Interviewer: The binder covers a patch of helix and loop, with exposed hydrophobic side chains and several arginines, on a Pseudomonadota transcriptional regulator with an XRE-family helix-turn-helix domain.

The target is: MILTLQDHLTELGERIRARRVALNLTQQAASIKAGVAYRTWRRMEGEGRASIDDLVRAAIALRCDDGIEALFPAMVARCMDDLLAQQRLAARTSRKPQRASGSRSRKPT

The starting 65-residue minibinder is: SEEEYIQAGMVELMHIYEKYKAELGPEEGFRAAAAELRRHYNPDYPEDKEEAEEVIRRVEELLAQ

Co-folded model of the target and the binder:
């Protein structure tokens, strides 16, 4: 069954609540820790609606901001010299048969 | 309720204010705290904007007494 946008948002709010409860935080304490309004925190848990800033603040406050990288993984990028050497190596190496879909999908970190 | 949200916001603003008051004094501290409090609200929701300004107004009145 394909999940809708609303299904994903509802699940996200439930996960935020579960992490908060696991840390023994009230909604108000969590909102203060994250630097978001209490109304905003309750909206995140109840509706899964947040600005990107608010969602990231919640992730940091709940010590799960490593999950942001997992959602949009960075592609490895090296300095210019490494990129040029990698082009030569890619011509002869046994890489995954799967091709990346575009020429580049992420900025370097 | 709306009053519950406002009361929670006032508690939050007082926490922020104590931090900035210690660094900048009461007048500059309150200005900085109010600015930070506004950033805690989501501008895509008109009720957030209204709540933030009401919270700031109420704390300002309280401190003026």
């Amino acid at each position: 069954m394909i999940l809708t946008l609303q299904d994903h948002l509802t699940e996200l709010g439930e996960r935020i609540r579960a992490r908060r409860v696991a840390l023994n935080l009230t909604q108000q304490a969590a909102s203060i820790k994250a630097g978001v309004a209490y109304r905003t925190w309750r909206r995140m848990e109840g509706e899964g609606r947040a600005s990107i800033d608010d969602l990231v603040r919640a992730a940091i406050a709940l010590r799960c901001d490593d999950g942001i990288e997992a959602l949009f993984p960075a592609m490895v990028a090296r300095c210019m010299d490494d990129l040029l050497a990698q082009q030569r190596l890619a011509a002869r190496t046994s890489r995954k048969p799967q091709r990346a879909s575009g020429s580049r999908s992420r900025k370097p970190t | 309720s709306e009053e519950e949200y406002i009361q929670a916001g006032m508690v939050e603003l007082m926490h922020i204010y104590e931090k900035y008051k210690a660094e900048l004094g009461p007048e500059e501290g309150f200005r900085a705290a109010a600015a930070e409090l506004r950033r805690h609200y989501n501008p895509d929701y008109p009720e957030d904007k209204e709540e933030a300004e009401e919270v700031i107004r109420r704390v300002e009145e309280l401190l003026a007494q």

Designer: Every structure and effect here is predicted, and none rests on a measurement.

Interviewer: Does the A8D design bind more tightly than the starting baseline?

Designer: No, far less tightly, by prediction. Ala8, in the binder's first helix, rests against target Tyr38. With aspartate there is no reliable bound arrangement, perhaps because a larger, charged group fits poorly against that ring.

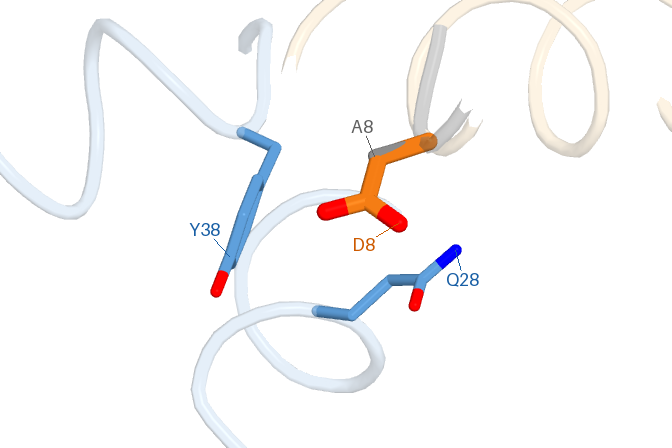
A8D is overlaid on the earlier pose, with the old side chain gray, the new one orange, and target Gln28 and Tyr38 blue. Dashes in these pictures mark polar contacts in a single prediction; some don't hold up in repeat predictions, and the text doesn't count them.

Interviewer: If the baseline acquires E12Q, which way does binding move?

Designer: Upward, the prediction says, so this becomes the baseline. Glu12, in the binder's first helix, simply leans on target Ile32. Glutamine keeps that contact and hydrogen bonds to target Ser31 and the backbone of Val36 and Tyr38. Its amide can donate hydrogen bonds, unlike a carboxylate, which probably explains the gain.

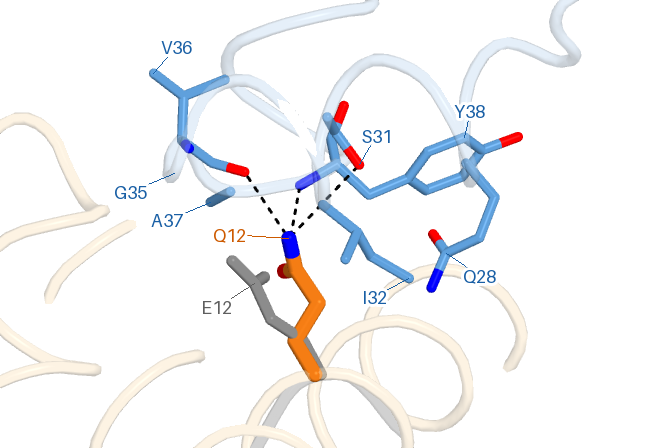
E12Q is shown with target Ser31, Ile32, Val36 and Tyr38.

Interviewer: Evaluate Q12K: better binder, worse, or equivalent?

Designer: A worse binder, as modelled. Lysine still hydrogen bonds to the backbone of target Val36 but gives up glutamine's other contacts, suggesting that a donor alone is not enough.

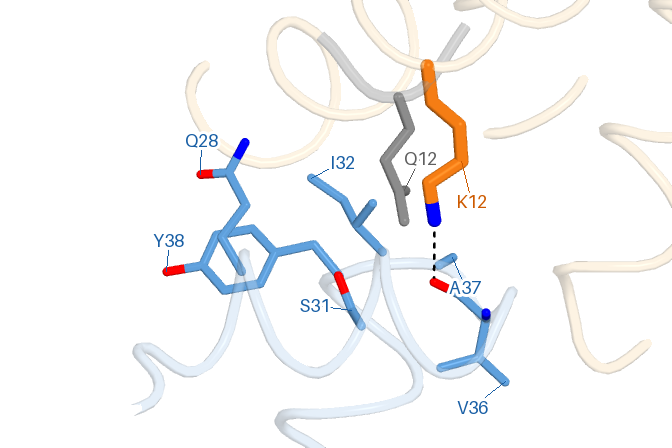
Q12K appears beside target Ser31, Ile32 and Val36.

Interviewer: What does E51A do to binding?

Designer: It severely impairs predicted binding. Glu51, in the binder's third helix, lies against target Arg39 and forms a salt bridge with it. Alanine has neither the reach nor the charge, and the binder's placement becomes uncertain.

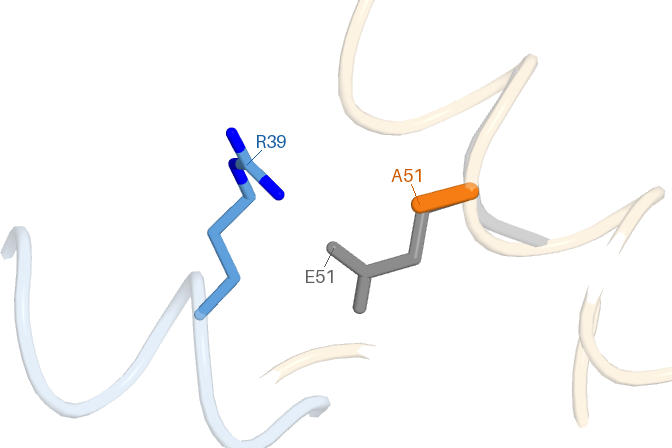
E51A is laid onto the earlier pose beside target Arg39.

Interviewer: Does E51Q hold the target more tightly than the baseline?

Designer: No, the computed binding is much weaker, again without a dependable pose. Glutamine is about the size of glutamate but neutral, so the charge facing target Arg39 appears to matter.

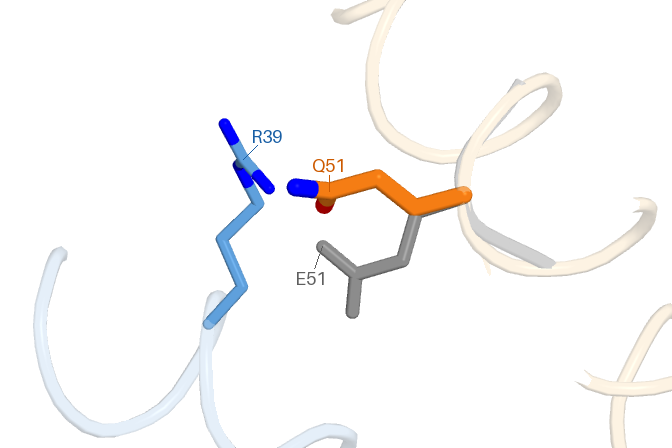
E51Q is superimposed on the earlier pose near target Arg39.

Interviewer: Where would Y45L take binding?

Designer: Downward, in the prediction. Tyr45, in a binder loop, lies against target Arg43, which leucine only grazes. A broad aromatic ring probably supports the arginine better than a short, branched chain.

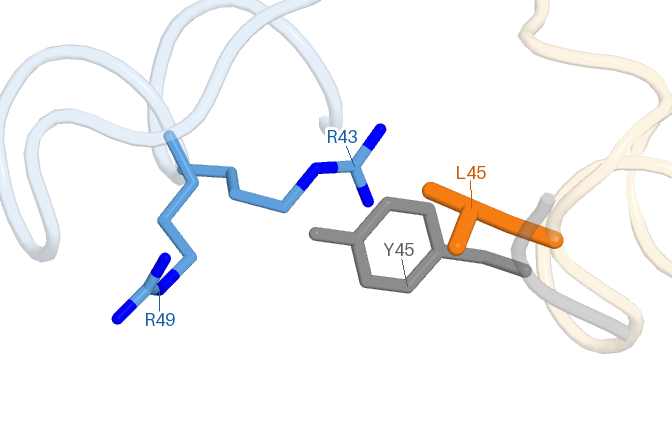
Y45L is shown with target Arg43 and Arg49.

Interviewer: Is the E51P design better, worse, or equivalent?

Designer: It is predicted to be far worse, and no convincing complex emerges. Proline cannot make the salt bridge to target Arg39. It may also distort the helix, though the other neutral replacements fare badly too.

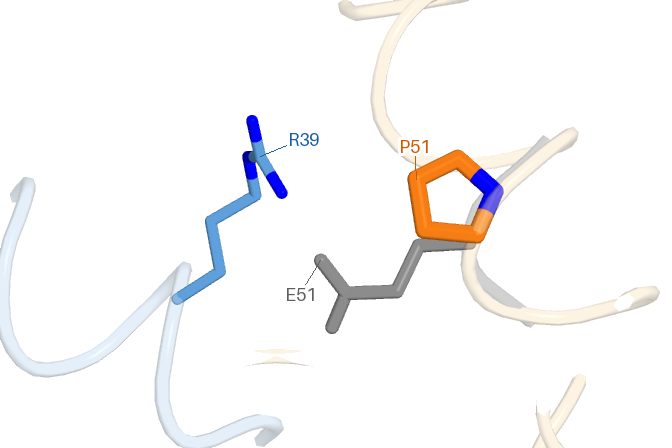
E51P is placed on the earlier pose next to target Arg39.

Interviewer: Explain what H40D does.

Designer: It impairs modelled binding. His40, in the binder's second helix, fits against the target loop from Gly35 to Ala37 and hydrogen bonds to its backbone. Aspartate trades this for a salt bridge with target Arg57, but sits near target Asp53 and Asp54. Other contacts shift too, with binder Tyr41 leaving target Ala37. Repulsion and lost loop contacts probably outweigh the new bridge.

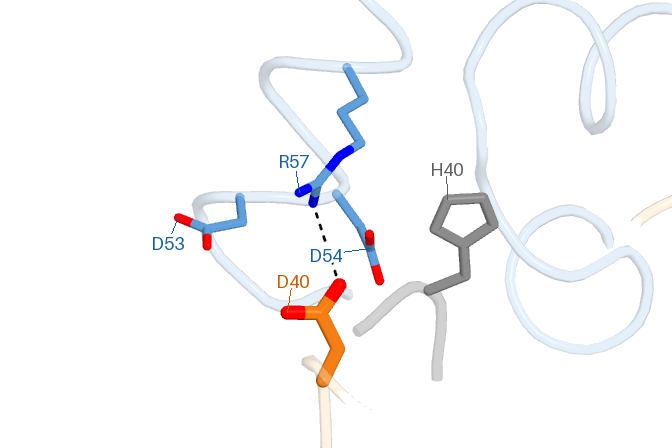
H40D is shown near target Asp53, Asp54 and Arg57, with the old binder laid onto the new pose.

Interviewer: Does E2R tighten binding?

Designer: No, it is expected to loosen it greatly. Glu2, in the binder's first helix, forms another salt bridge with target Arg39. Arginine finds no lasting partner there, plausibly because the two positive charges repel.

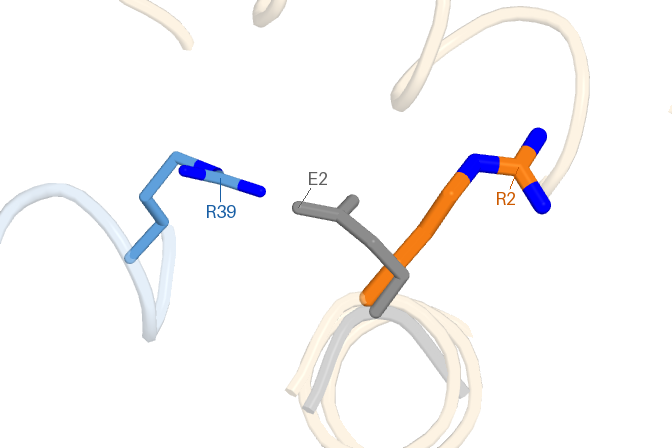
E2R appears with target Arg39.

Interviewer: Suppose the baseline takes on E51D. Which way does binding go?

Designer: Downward, as computed, though less steeply than with the neutral replacements. Aspartate preserves the salt bridge to target Arg39 but no longer nestles against it. Charge seems to do much of the work, with glutamate's extra carbon adding a closer fit.

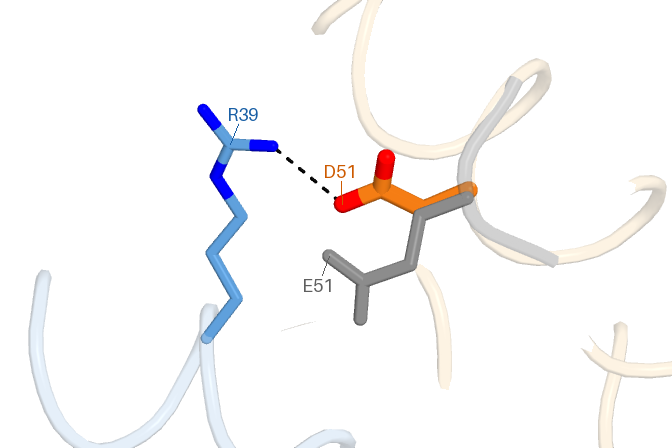
E51D is drawn beside target Arg39.

Interviewer: How does H40R rate against the baseline?

Designer: It is a better binder by prediction, and joins E12Q in the baseline. Arginine keeps histidine's fit along the target loop and the backbone hydrogen bond with Ala37. It loses the hydrogen bond to target Gly35, while its backbone gains one to target Thr40. Binder Arg39 also comes near the like-charged target Arg57, so the contacts do not clearly explain the gain.

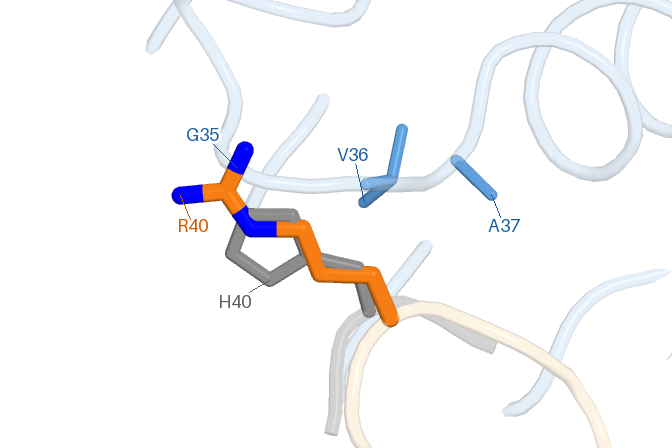
H40R is shown with target Gly35, Val36 and Ala37.

Interviewer: What is the effect of Y5F?

Designer: It leaves predicted binding about the same, so the baseline keeps Tyr5. Either ring, projecting from the first helix, sits against target Tyr38, Arg39 and Arg42. The hydroxyl apparently adds little.

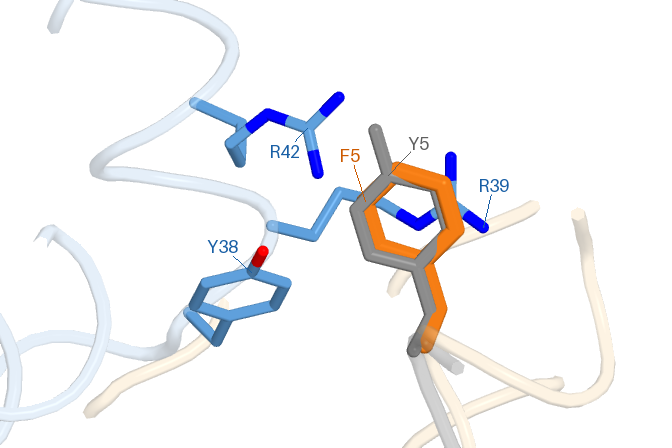
Y5F appears among target Tyr38, Arg39 and Arg42.

Interviewer: Is the Q12F design a tighter binder?

Designer: No, it is modelled as weaker. Phenylalanine lies along target Gly35, Val36 and Ala37, giving up glutamine's contact with Ile32 and its hydrogen bonds to Ser31 and Val36. Contacts elsewhere come and go, but this pocket seems to prefer an amide to hydrophobic bulk.

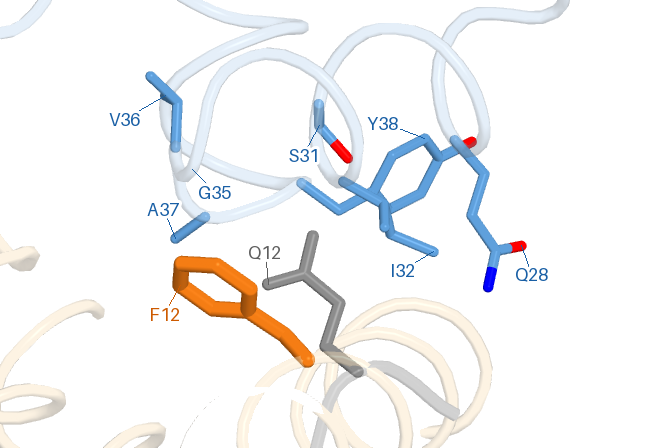
Q12F is drawn with target Ser31, Ile32, Gly35, Val36 and Ala37.

Interviewer: In which direction would E50A move binding?

Designer: Probably nowhere; the prediction stays roughly flat, and the mutation is not kept. Neither side chain at this third-helix position makes a consistent contact with the target.

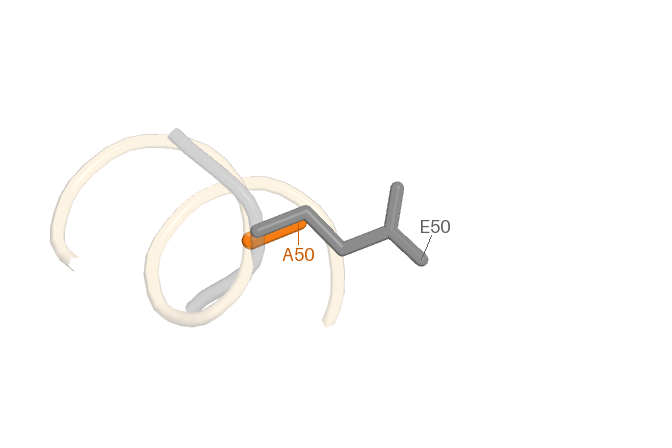
E50A is shown with no target residue close enough to draw.

Interviewer: Evaluate H15L.

Designer: A better binder, as computed, and the mutation enters the baseline. His15, in the binder's first helix, only brushes target Ile32, whereas leucine settles against it. Matching two hydrophobic side chains likely shields more of their surface from water.

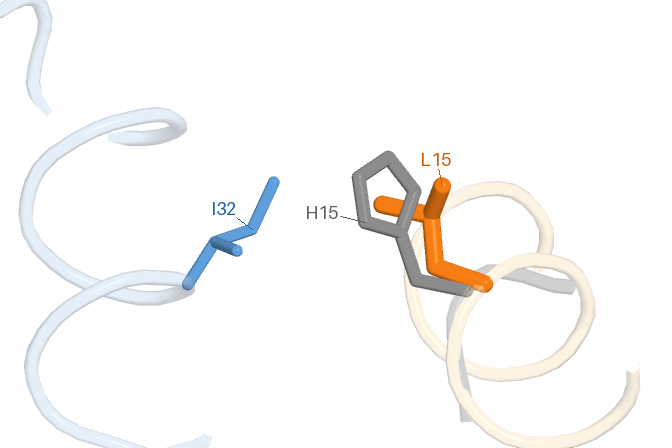
H15L appears beside target Ile32.

Interviewer: What does D48E do to binding?

Designer: It leaves expected binding essentially unchanged, so Asp48 stays in the binder's third helix. Both acids form a salt bridge with target Arg43. Glutamate also touches target Arg39 and Thr40 and hydrogen bonds to the latter, and it is unclear why these additions bring no benefit.

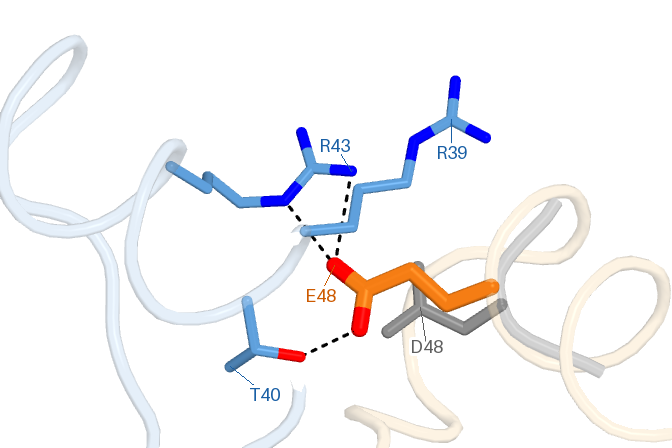
D48E is shown with target Arg39, Thr40 and Arg43.

Interviewer: Which design is best overall?

Designer: The one carrying E12Q, H40R and H15L. It is predicted to bind far better than the start, with a confidently modelled interface.

Its sequence is: SEEEYIQAGMVQLMLIYEKYKAELGPEEGFRAAAAELRRRYNPDYPEDKEEAEEVIRRVEELLAQ

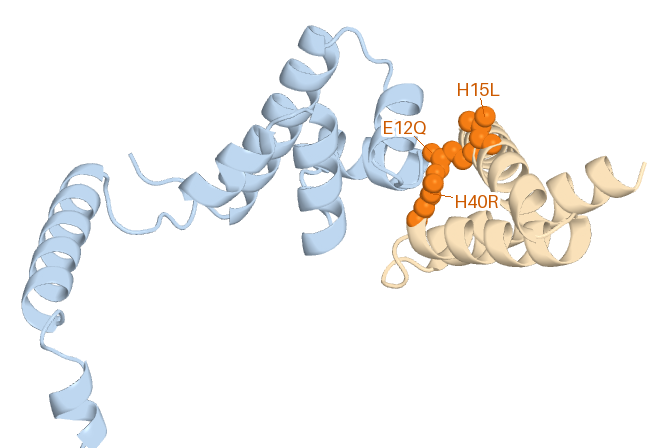
The final complex shows the target in pale blue and the binder in pale orange, with the E12Q, H15L and H40R side chains as orange spheres.

Interviewer: What does this target want from a binder?

Designer: The predictions favor acids around target Arg39, supplied by binder Glu2 and Glu51, with glutamate preferred to aspartate at 51. Binder Glu47 and Asp48 pair with target Arg43, and either acid serves at 48. Against that same arginine, binder position 45 does better with tyrosine than leucine.

Along the binder's first helix, they favor an aromatic ring at 5 and a small alanine at 8 against target Tyr38, glutamine at 12 for hydrogen bonding, and leucine at 15 against target Ile32. At binder position 40, which covers the target loop, arginine does best of the residues compared.

They argue against removing the charge at binder position 51 or reversing it at 2, placing aspartate at 8 or 40, and exchanging the amide at 12 for a charged or aromatic side chain.